User: Which surface of this Streptomyces SH3 domain-containing protein does the antibody Fv cover?

Target: MLGATVLTLGTILAATPVAGATDTVARDGRPAVENRGDFAVERSFTTWATNVNVRHNNADYARCNNSPSVANCPNVRGKVNPGESFEAWCQKRGSQTVGGNPYWVYIIRPNFSGWMASYYVDYPDHVLPDTPFC

Starting Fv: VH: QVQLVQSGAEVKKPGSSVKVSCKASGGTSKYVATHWVRQAPGQGLEYLGYIVASLEFTNYNEKFKGRVTITADKSTSTAYMELSSLRSEDTAVYYCARFKFWFPLDAFAYWGQGTMVTVSS VL: DVVMTQSPLSLPVTLGQPASISCRSSQSLLFFSGNNLLYWFQQRPGQSPRRLIYKASNRDSGVPDRFSGSGSGTDFTLKISRVEAEDVGVYYCMQGLEAPYTFGQGTKLEIK

Backbone model:
Amino acid sequence: MLGATVLTLGTILAATPVAGATDTVARDGRPAVENRGDFAVERSFTTWATNVNVRHNNADYARCNNSPSVANCPNVRGKVNPGESFEAWCQKRGSQTVGGNPYWVYIIRPNFSGWMASYYVDYPDHVLPDTPFC
Amino acid sequence: QVQLVQSGAEVKKPGSSVKVSCKASGGTSKYVATHWVRQAPGQGLEYLGYIVASLEFTNYNEKFKGRVTITADKSTSTAYMELSSLRSEDTAVYYCARFKFWFPLDAFAYWGQGTMVTVSS
Amino acid sequence: DVVMTQSPLSLPVTLGQPASISCRSSQSLLFFSGNNLLYWFQQRPGQSPRRLIYKASNRDSGVPDRFSGSGSGTDFTLKISRVEAEDVGVYYCMQGLEAPYTFGQGTKLEIK
Repeated sequence: MLGATVLTLGTILAATPVAGATDTVARDGRPAVENRGDFAVERSFTTWATNVNVRHNNADYARCNNSPSVANCPNVRGKVNPGESFEAWCQKRGSQTVGGNPYWVYIIRPNFSGWMASYYVDYPDHVLPDTPFC
Repeated sequence: QVQLVQSGAEVKKPGSSVKVSCKASGGTSKYVATHWVRQAPGQGLEYLGYIVASLEFTNYNEKFKGRVTITADKSTSTAYMELSSLRSEDTAVYYCARFKFWFPLDAFAYWGQGTMVTVSS
Repeated sequence: DVVMTQSPLSLPVTLGQPASISCRSSQSLLFFSGNNLLYWFQQRPGQSPRRLIYKASNRDSGVPDRFSGSGSGTDFTLKISRVEAEDVGVYYCMQGLEAPYTFGQGTKLEIK
């Protein structure tokens, strides 16, 4: 989703896809970030590390989704670098702990989606805010 | 408005499989999950699992792990639920349901009409 | 799994009188930003479920204002201020905190 999904400050600046268009204003002068009322949730993040793998299992989605790990999610769908924002769909404990963090997050980029070790998310805690558990 | 239209009633023998379809119409959000819930006659609601086709993401209730498979065809806006190794206790009305918005702050704003599956010898 | 417990399971009510249904969860349904992920559904005879209340206390569009939800954490209540004939059916609470999503047993509301 490239739109006005609720984003972190860094993600808002990095996630806008059009040339020069980073701030869209609604007809009444308010920011055009879509307000879903009681359903609005901010869950856009960045990474502190380079070339972070975003993984899935092309042959067996369920094996990967049920228990995220390098072993269960062998296929690299894409990579993320600092300054490249992504949306968090949901998070859960995987079967592999990375950097002392047992959580993995299913992330969305414009051209791919998949699991990323939460250790690489630029956030100080293991559990990400406003991101549902799957 | 989203409308969910399910396939017709089925009568099945124990040990066989059933595949129920759920076709969505109307403007649908990019990341919409299709959920499956069943209701045995005179009983409450029981969750089976879901798929988000655009994210290649599925989640199943562990009670049905190994017996339930949920798939989708994005080109026809149709989700499918297949239940294998059917038993008489699998006799139920099977519903598909959708959130209006992103998970999890929303839940089951839209429901299909239900598909009766009868498992009998 | 989160266990959802409703009471009463059978609720005969005189037309025009109030009704109250209790729902208790085995763990807190409080999510980030103060959101209680508790939902109420109505199932009229022969129909699919219909959502009435989302996030514990918010009425869906088109739901009469005689329906109200309240509660936080583990204890939730659905109230109908004045029961009407069309309110007959089974009412379910559901937790939306984590899959598998789980429902209460249902409360059958009948007119006496």

Model: It covers a hydrophobic patch around target W89, Y106 and I108, helical residues including Y61 and N65, and loops around F39 and P132. Binder residues carry a VH or VL label, with sequential numbering along each chain. All structures and binding effects here are predicted, not measured.

User: What does VH W102→Q / VL F32→S do in the first round?

Model: VH W102 lies against target R43 and W89, and VL F32 against P129 and D130. Computed binding goes up, making this the parent sequence. The glutamine touches R36 and W89, while the serine hydrogen-bonds to D130. Polar side chains may suit these charged surroundings, but neither swap can be credited alone.

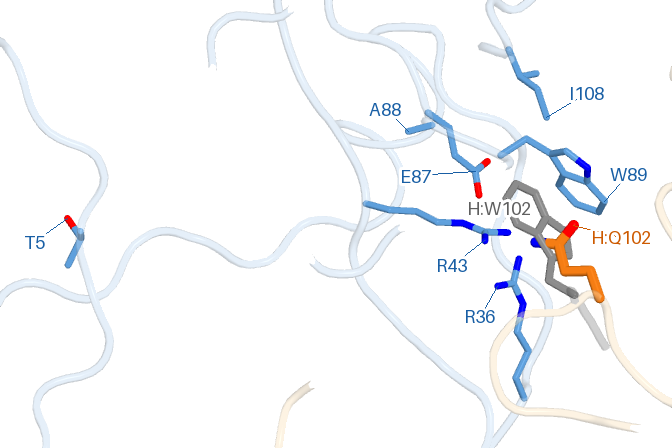
VH W102→Q near target R36, R43 and W89, with the old side chain gray, the new one orange and target residues blue. These views use one predicted model apiece and draw its polar contacts as dashes; some don't hold up in repeat predictions, and the text doesn't count them.

User: What about VH T58→L / VL F31→T?

Model: VH T58 only grazes target N65, whereas VL F31 rests on D130, T131 and P132. The pair ranks worse, so the parent sequence stays. No reliable pose emerges. Losing the ring could cost packing, though this round cannot separate the swaps.

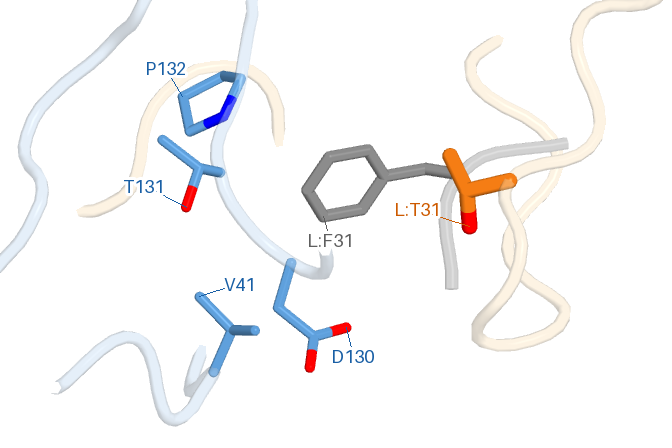
VL F31→T laid onto the parent's pose, beside target V41, D130, T131 and P132.

User: And VH F57→T / VL F31→Y?

Model: VH F57 nestles among target N65, C90, Y106, W115 and C134, and VL F31 covers D130 through P132. Computed binding goes down sharply, and both swaps are dropped. The new geometry is uncertain. Threonine probably cannot fill the space left by the VH ring, but the added tyrosine hydroxyl may also contribute.

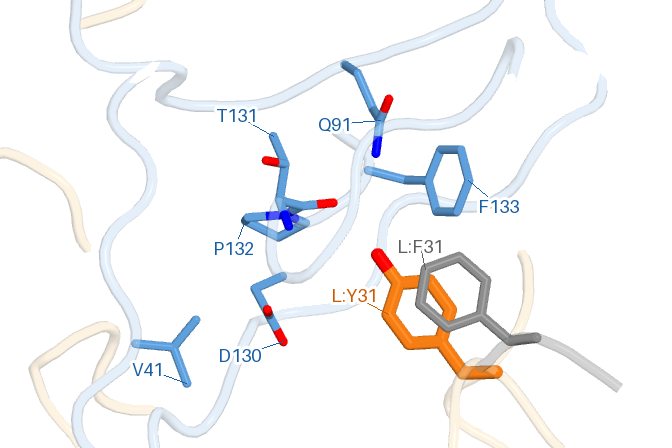
VL F31→Y with target V41 and D130 through F133.

User: How does VL F31→S fare by itself?

Model: This removes the CDR-L1 ring from target D130, T131 and P132. It is expected to hurt badly and is not kept. There is no dependable model of the complex, but serine is probably too small and polar to replace an aromatic face against proline.

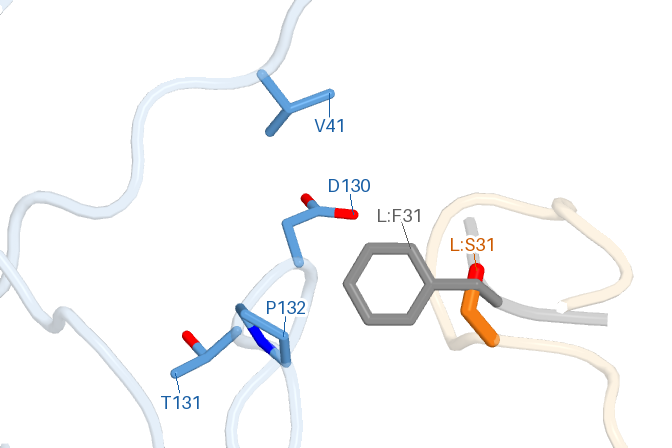
VL F31→S beside target V41, D130, T131 and P132.

User: What happens with VL K55→Y?

Model: This CDR-L2 lysine touches target D38 and hydrogen-bonds to its backbone. The variant ranks worse, leaving the parent sequence unchanged. Tyrosine cannot be placed with confidence, but a flexible, positive side chain plausibly suits the acidic neighbor better than a neutral ring.

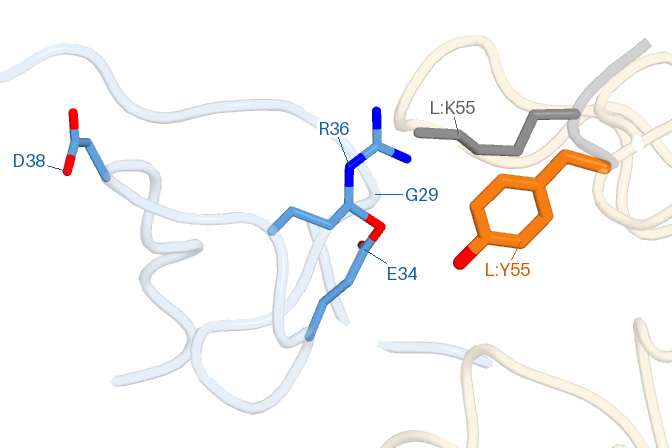
VL K55→Y near target E34, R36 and D38.

User: And VH L105→T, in CDR-H3?

Model: The leucine leans on target F39. Computed binding goes down, so leucine stays. The prediction settles on no clear arrangement, though a shorter, more polar side chain would likely cover that ring less well.

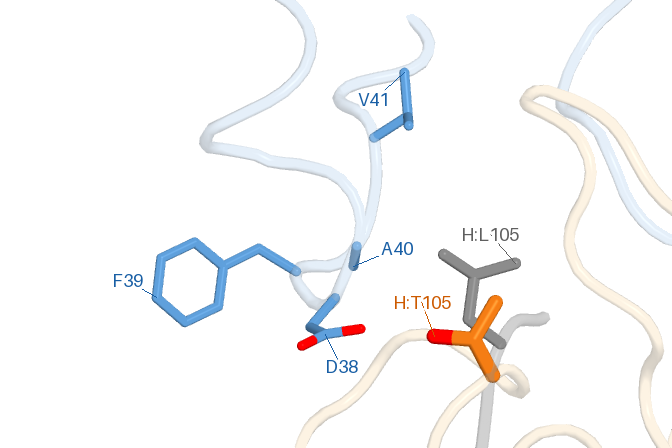
VH L105→T with target D38, F39, A40 and V41.

User: What does VL F31→T do alone?

Model: Again the ring that meets target D130 through P132 is replaced. The design ranks far worse and is discarded, with no trustworthy pose. Serine and threonine both fall short, suggesting that this loop needs a broad nonpolar partner. The loss is milder when VH T58→L accompanies this swap, so that leucine may partly compensate.

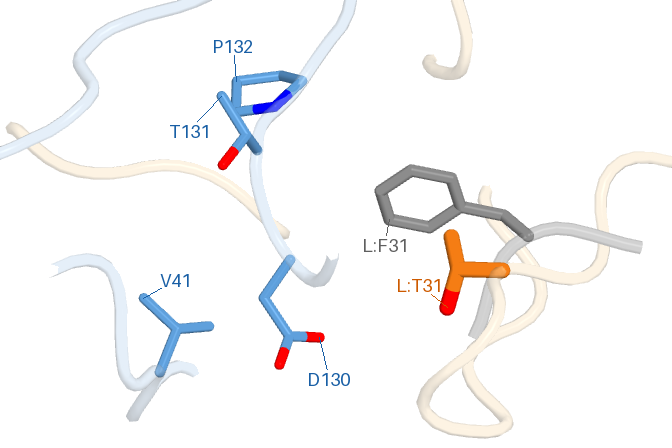
VL F31→T near target V41, D130, T131 and P132.

User: How about VH Q102→R?

Model: The glutamine sits against target R36 and W89. Arginine is expected to help, and it enters the parent sequence. It keeps the W89 contact and forms a salt bridge with target E87, which probably explains the gain. Nearby, VH F101 picks up target N35 and VH L105 reaches V41, while VH F103 leaves C90.

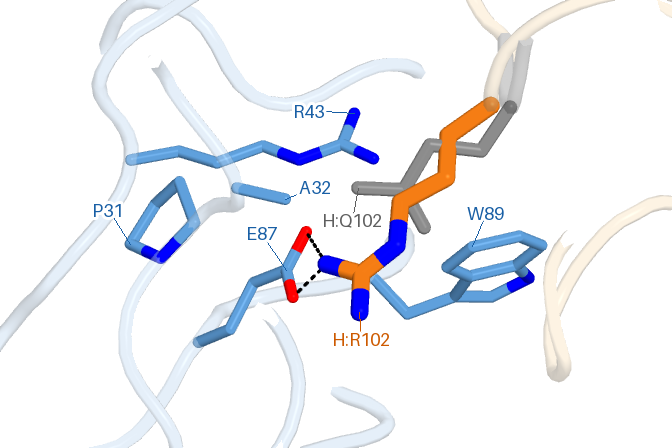
VH Q102→R near target R43, E87 and W89, with the old binder laid onto the new pose.

User: What comes of VH T58→I?

Model: This CDR-H2 threonine makes only glancing contact with target N65. Computed binding goes up, and the swap is carried forward. Isoleucine packs against target Y61, and its backbone hydrogen-bonds to N65. It keeps threonine's branching while adding nonpolar surface, which may seat the loop better against the helix, even though VH L55 loses its packing with target Y106.

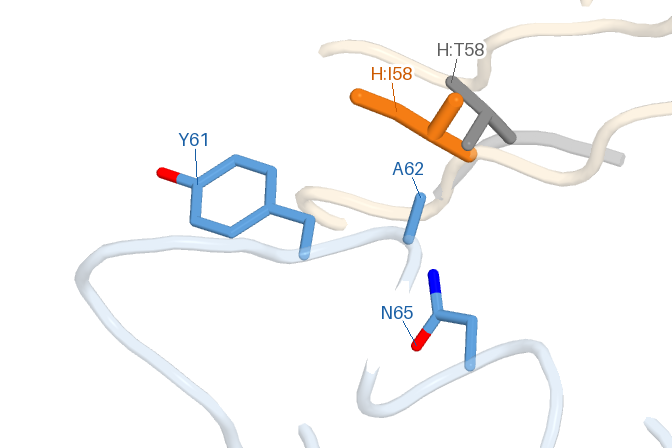
VH T58→I beside target Y61, A62 and N65.

User: And VH F101→I?

Model: The CDR-H3 phenylalanine spans target R36 and F39. Isoleucine ranks worse and is set aside. It still touches F39 but no longer reaches R36, so the longer, flatter ring seems better shaped for this loop.

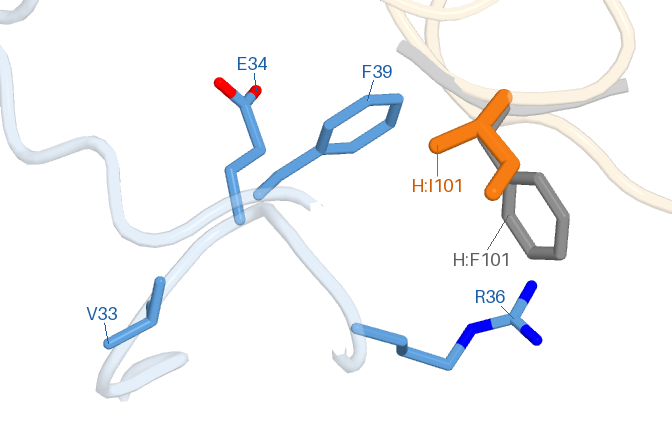
VH F101→I with target V33, E34, R36 and F39.

User: What does the round with VH L105→V / VH D106→Y show?

Model: VH L105 contacts target F39 and V41, and VH D106 also meets F39. Computed binding goes down steeply, so neither swap is kept. The binder shifts: valine lands on target D38, and tyrosine lies against E34 and hydrogen-bonds to its backbone. VH F103 also loses target W89 and C90, along with its backbone hydrogen bond to R43. Giving up so much hydrophobic packing is the likely cost, but either swap could be responsible.

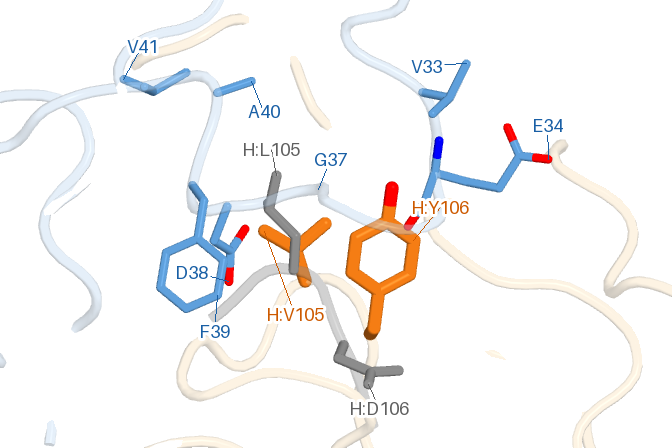
VH L105→V / VH D106→Y near target E34, D38, F39 and V41.

User: How does VH F101→M / VL E98→V compare?

Model: VH F101 rests on target R36 and F39, while VL E98 in CDR-L3 just brushes F133. The combination is expected to hurt, and the parent sequence stands. Valine now packs against F133, but methionine holds no steady contact. As with isoleucine at VH 101, the missing ring may be the problem, although the valine's effect is not isolated.

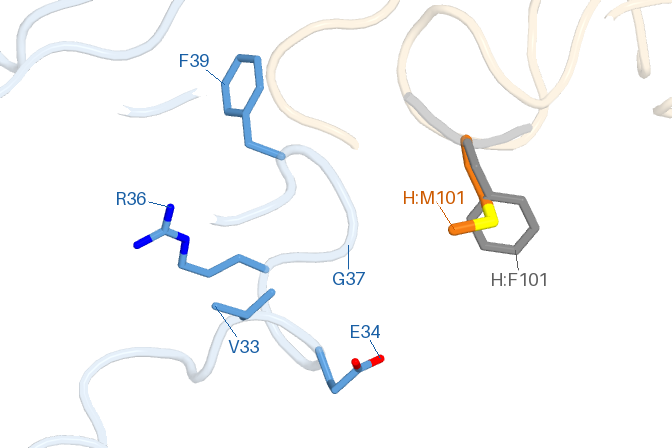
VH F101→M beside target V33, E34, R36 and F39.

User: And VH T28→V / VH F57→G?

Model: VH T28 in CDR-H1 has no lasting contact with the target, while VH F57 sits among N65, C90, Y106, W115 and C134. This variant ranks far worse and is dropped. Its pose is unresolved, but glycine would leave the ring's site empty. Both rounds that remove this phenylalanine show large losses, which points to it, though each includes another swap.

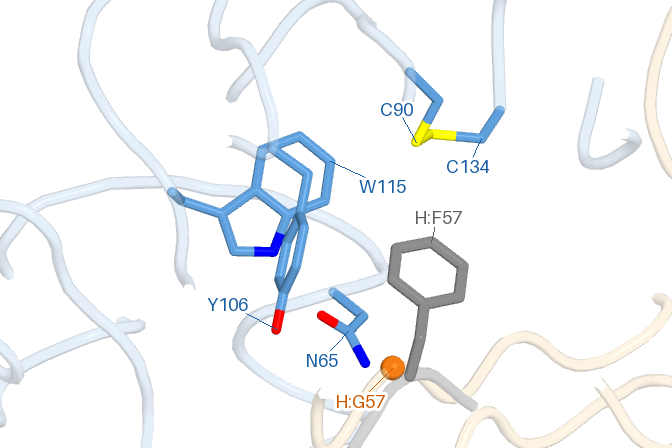
VH F57→G among target N65, C90, Y106, W115 and C134.

User: What about VH F99→S / VL N58→F?

Model: VH F99 in CDR-H3 makes no consistent target contact, and VL N58 in CDR-L2 scarcely reaches D38. The pair ranks better and becomes the parent sequence. Neither new residue steadily touches the target, so their contacts do not explain the gain.

The pose shifts, however. VH V52 and VH F57 gain target W89, VH I58 gains A62, and VH R102 moves away from the like charge of R43. In exchange, VH Y31 leaves W89 and VH F103 loses its backbone hydrogen bond to R43. The benefit may come indirectly from this reseating, and cannot be assigned to one swap.

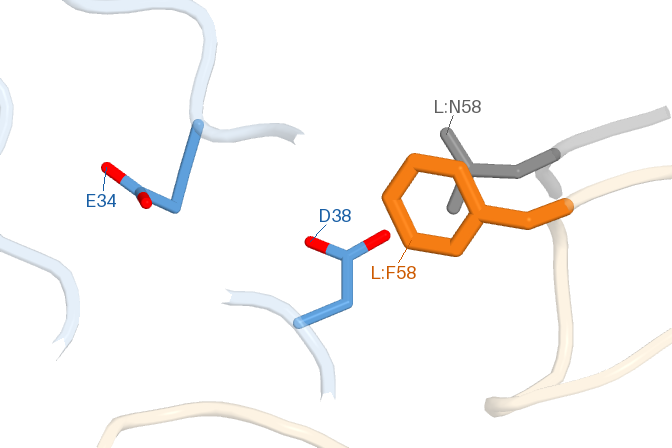
VL N58→F near target E34 and D38.

User: What does VH E56→D / VL E98→V do?

Model: VH E56 forms a salt bridge with target R77, packs against and hydrogen-bonds to Y61, and makes a backbone hydrogen bond with H56. VL E98 lies at the fringe of F133. Computed binding goes down, so the parent sequence is retained.

Aspartate keeps the same interactions and valine finds no stable partner, so local contacts explain little. Elsewhere, VH F57 loses target W89, VH I58 loses A62 and VH N59 loses its hydrogen bond to N66, although VH Y31 and VH R102 gain W89. The shorter acid may tug CDR-H2 out of place, but VL E98→V appears in two losing pairs and could contribute.

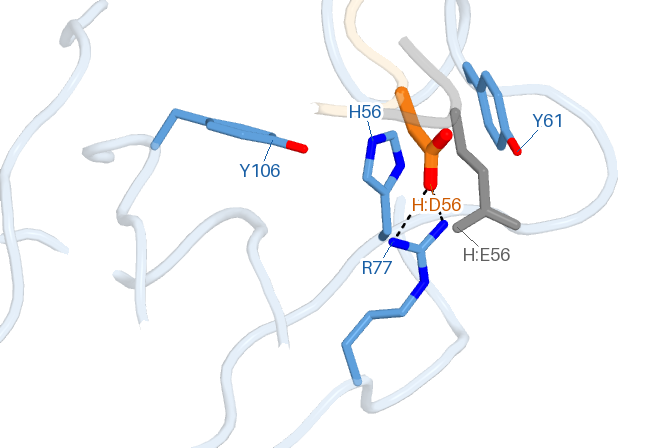
VH E56→D with target H56, Y61, R77 and Y106.

User: Which design is best overall?

Model: It carries VH T58→I / VH F99→S / VH W102→R / VL F32→S / VL N58→F. It ranks far better than the start, and its interface is predicted with confidence.

Final Fv: VH: QVQLVQSGAEVKKPGSSVKVSCKASGGTSKYVATHWVRQAPGQGLEYLGYIVASLEFINYNEKFKGRVTITADKSTSTAYMELSSLRSEDTAVYYCARSKFRFPLDAFAYWGQGTMVTVSS VL: DVVMTQSPLSLPVTLGQPASISCRSSQSLLFSSGNNLLYWFQQRPGQSPRRLIYKASFRDSGVPDRFSGSGSGTDFTLKISRVEAEDVGVYYCMQGLEAPYTFGQGTKLEIK

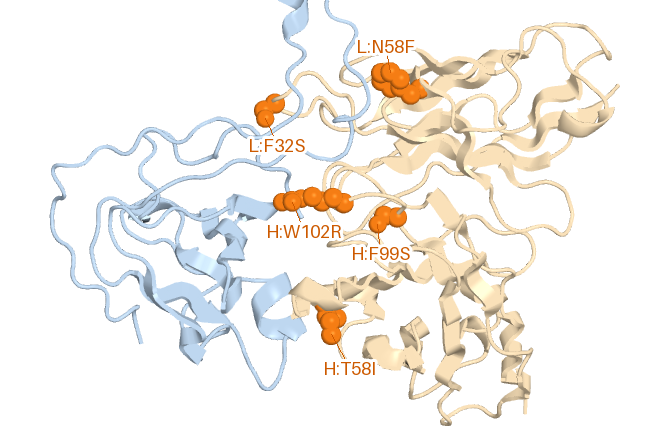
The whole final complex, with the target pale blue, the binder pale orange and side chains that differ from the start as orange spheres.

User: So what does this target want from a binder?

Model: The predictions favor phenylalanine at VL 31 against the target's P132 loop, at VH 101 against F39 and, judging from paired swaps, at VH 57 beside Y106 and W115. They favor nonpolar bulk around those rings, with isoleucine at VH 58 on target Y61 and leucine at VH 105 on F39 and V41. VH L55 and VH F103 cover target W89 in the model but are never varied.

Among polar positions, the predictions prefer arginine at VH 102, which pairs with target E42 and E87 in the final model, and lysine at VL 55 beside D38. Glutamate at VH 56 facing R77 and serine at VL 32 by D130 have support only from paired swaps, as does VH F99→S / VL N58→F.

For better predicted binding, avoid trading the three contact phenylalanines for small or nonaromatic residues, shortening VH L105, or replacing the charge at VL 55 with a neutral ring.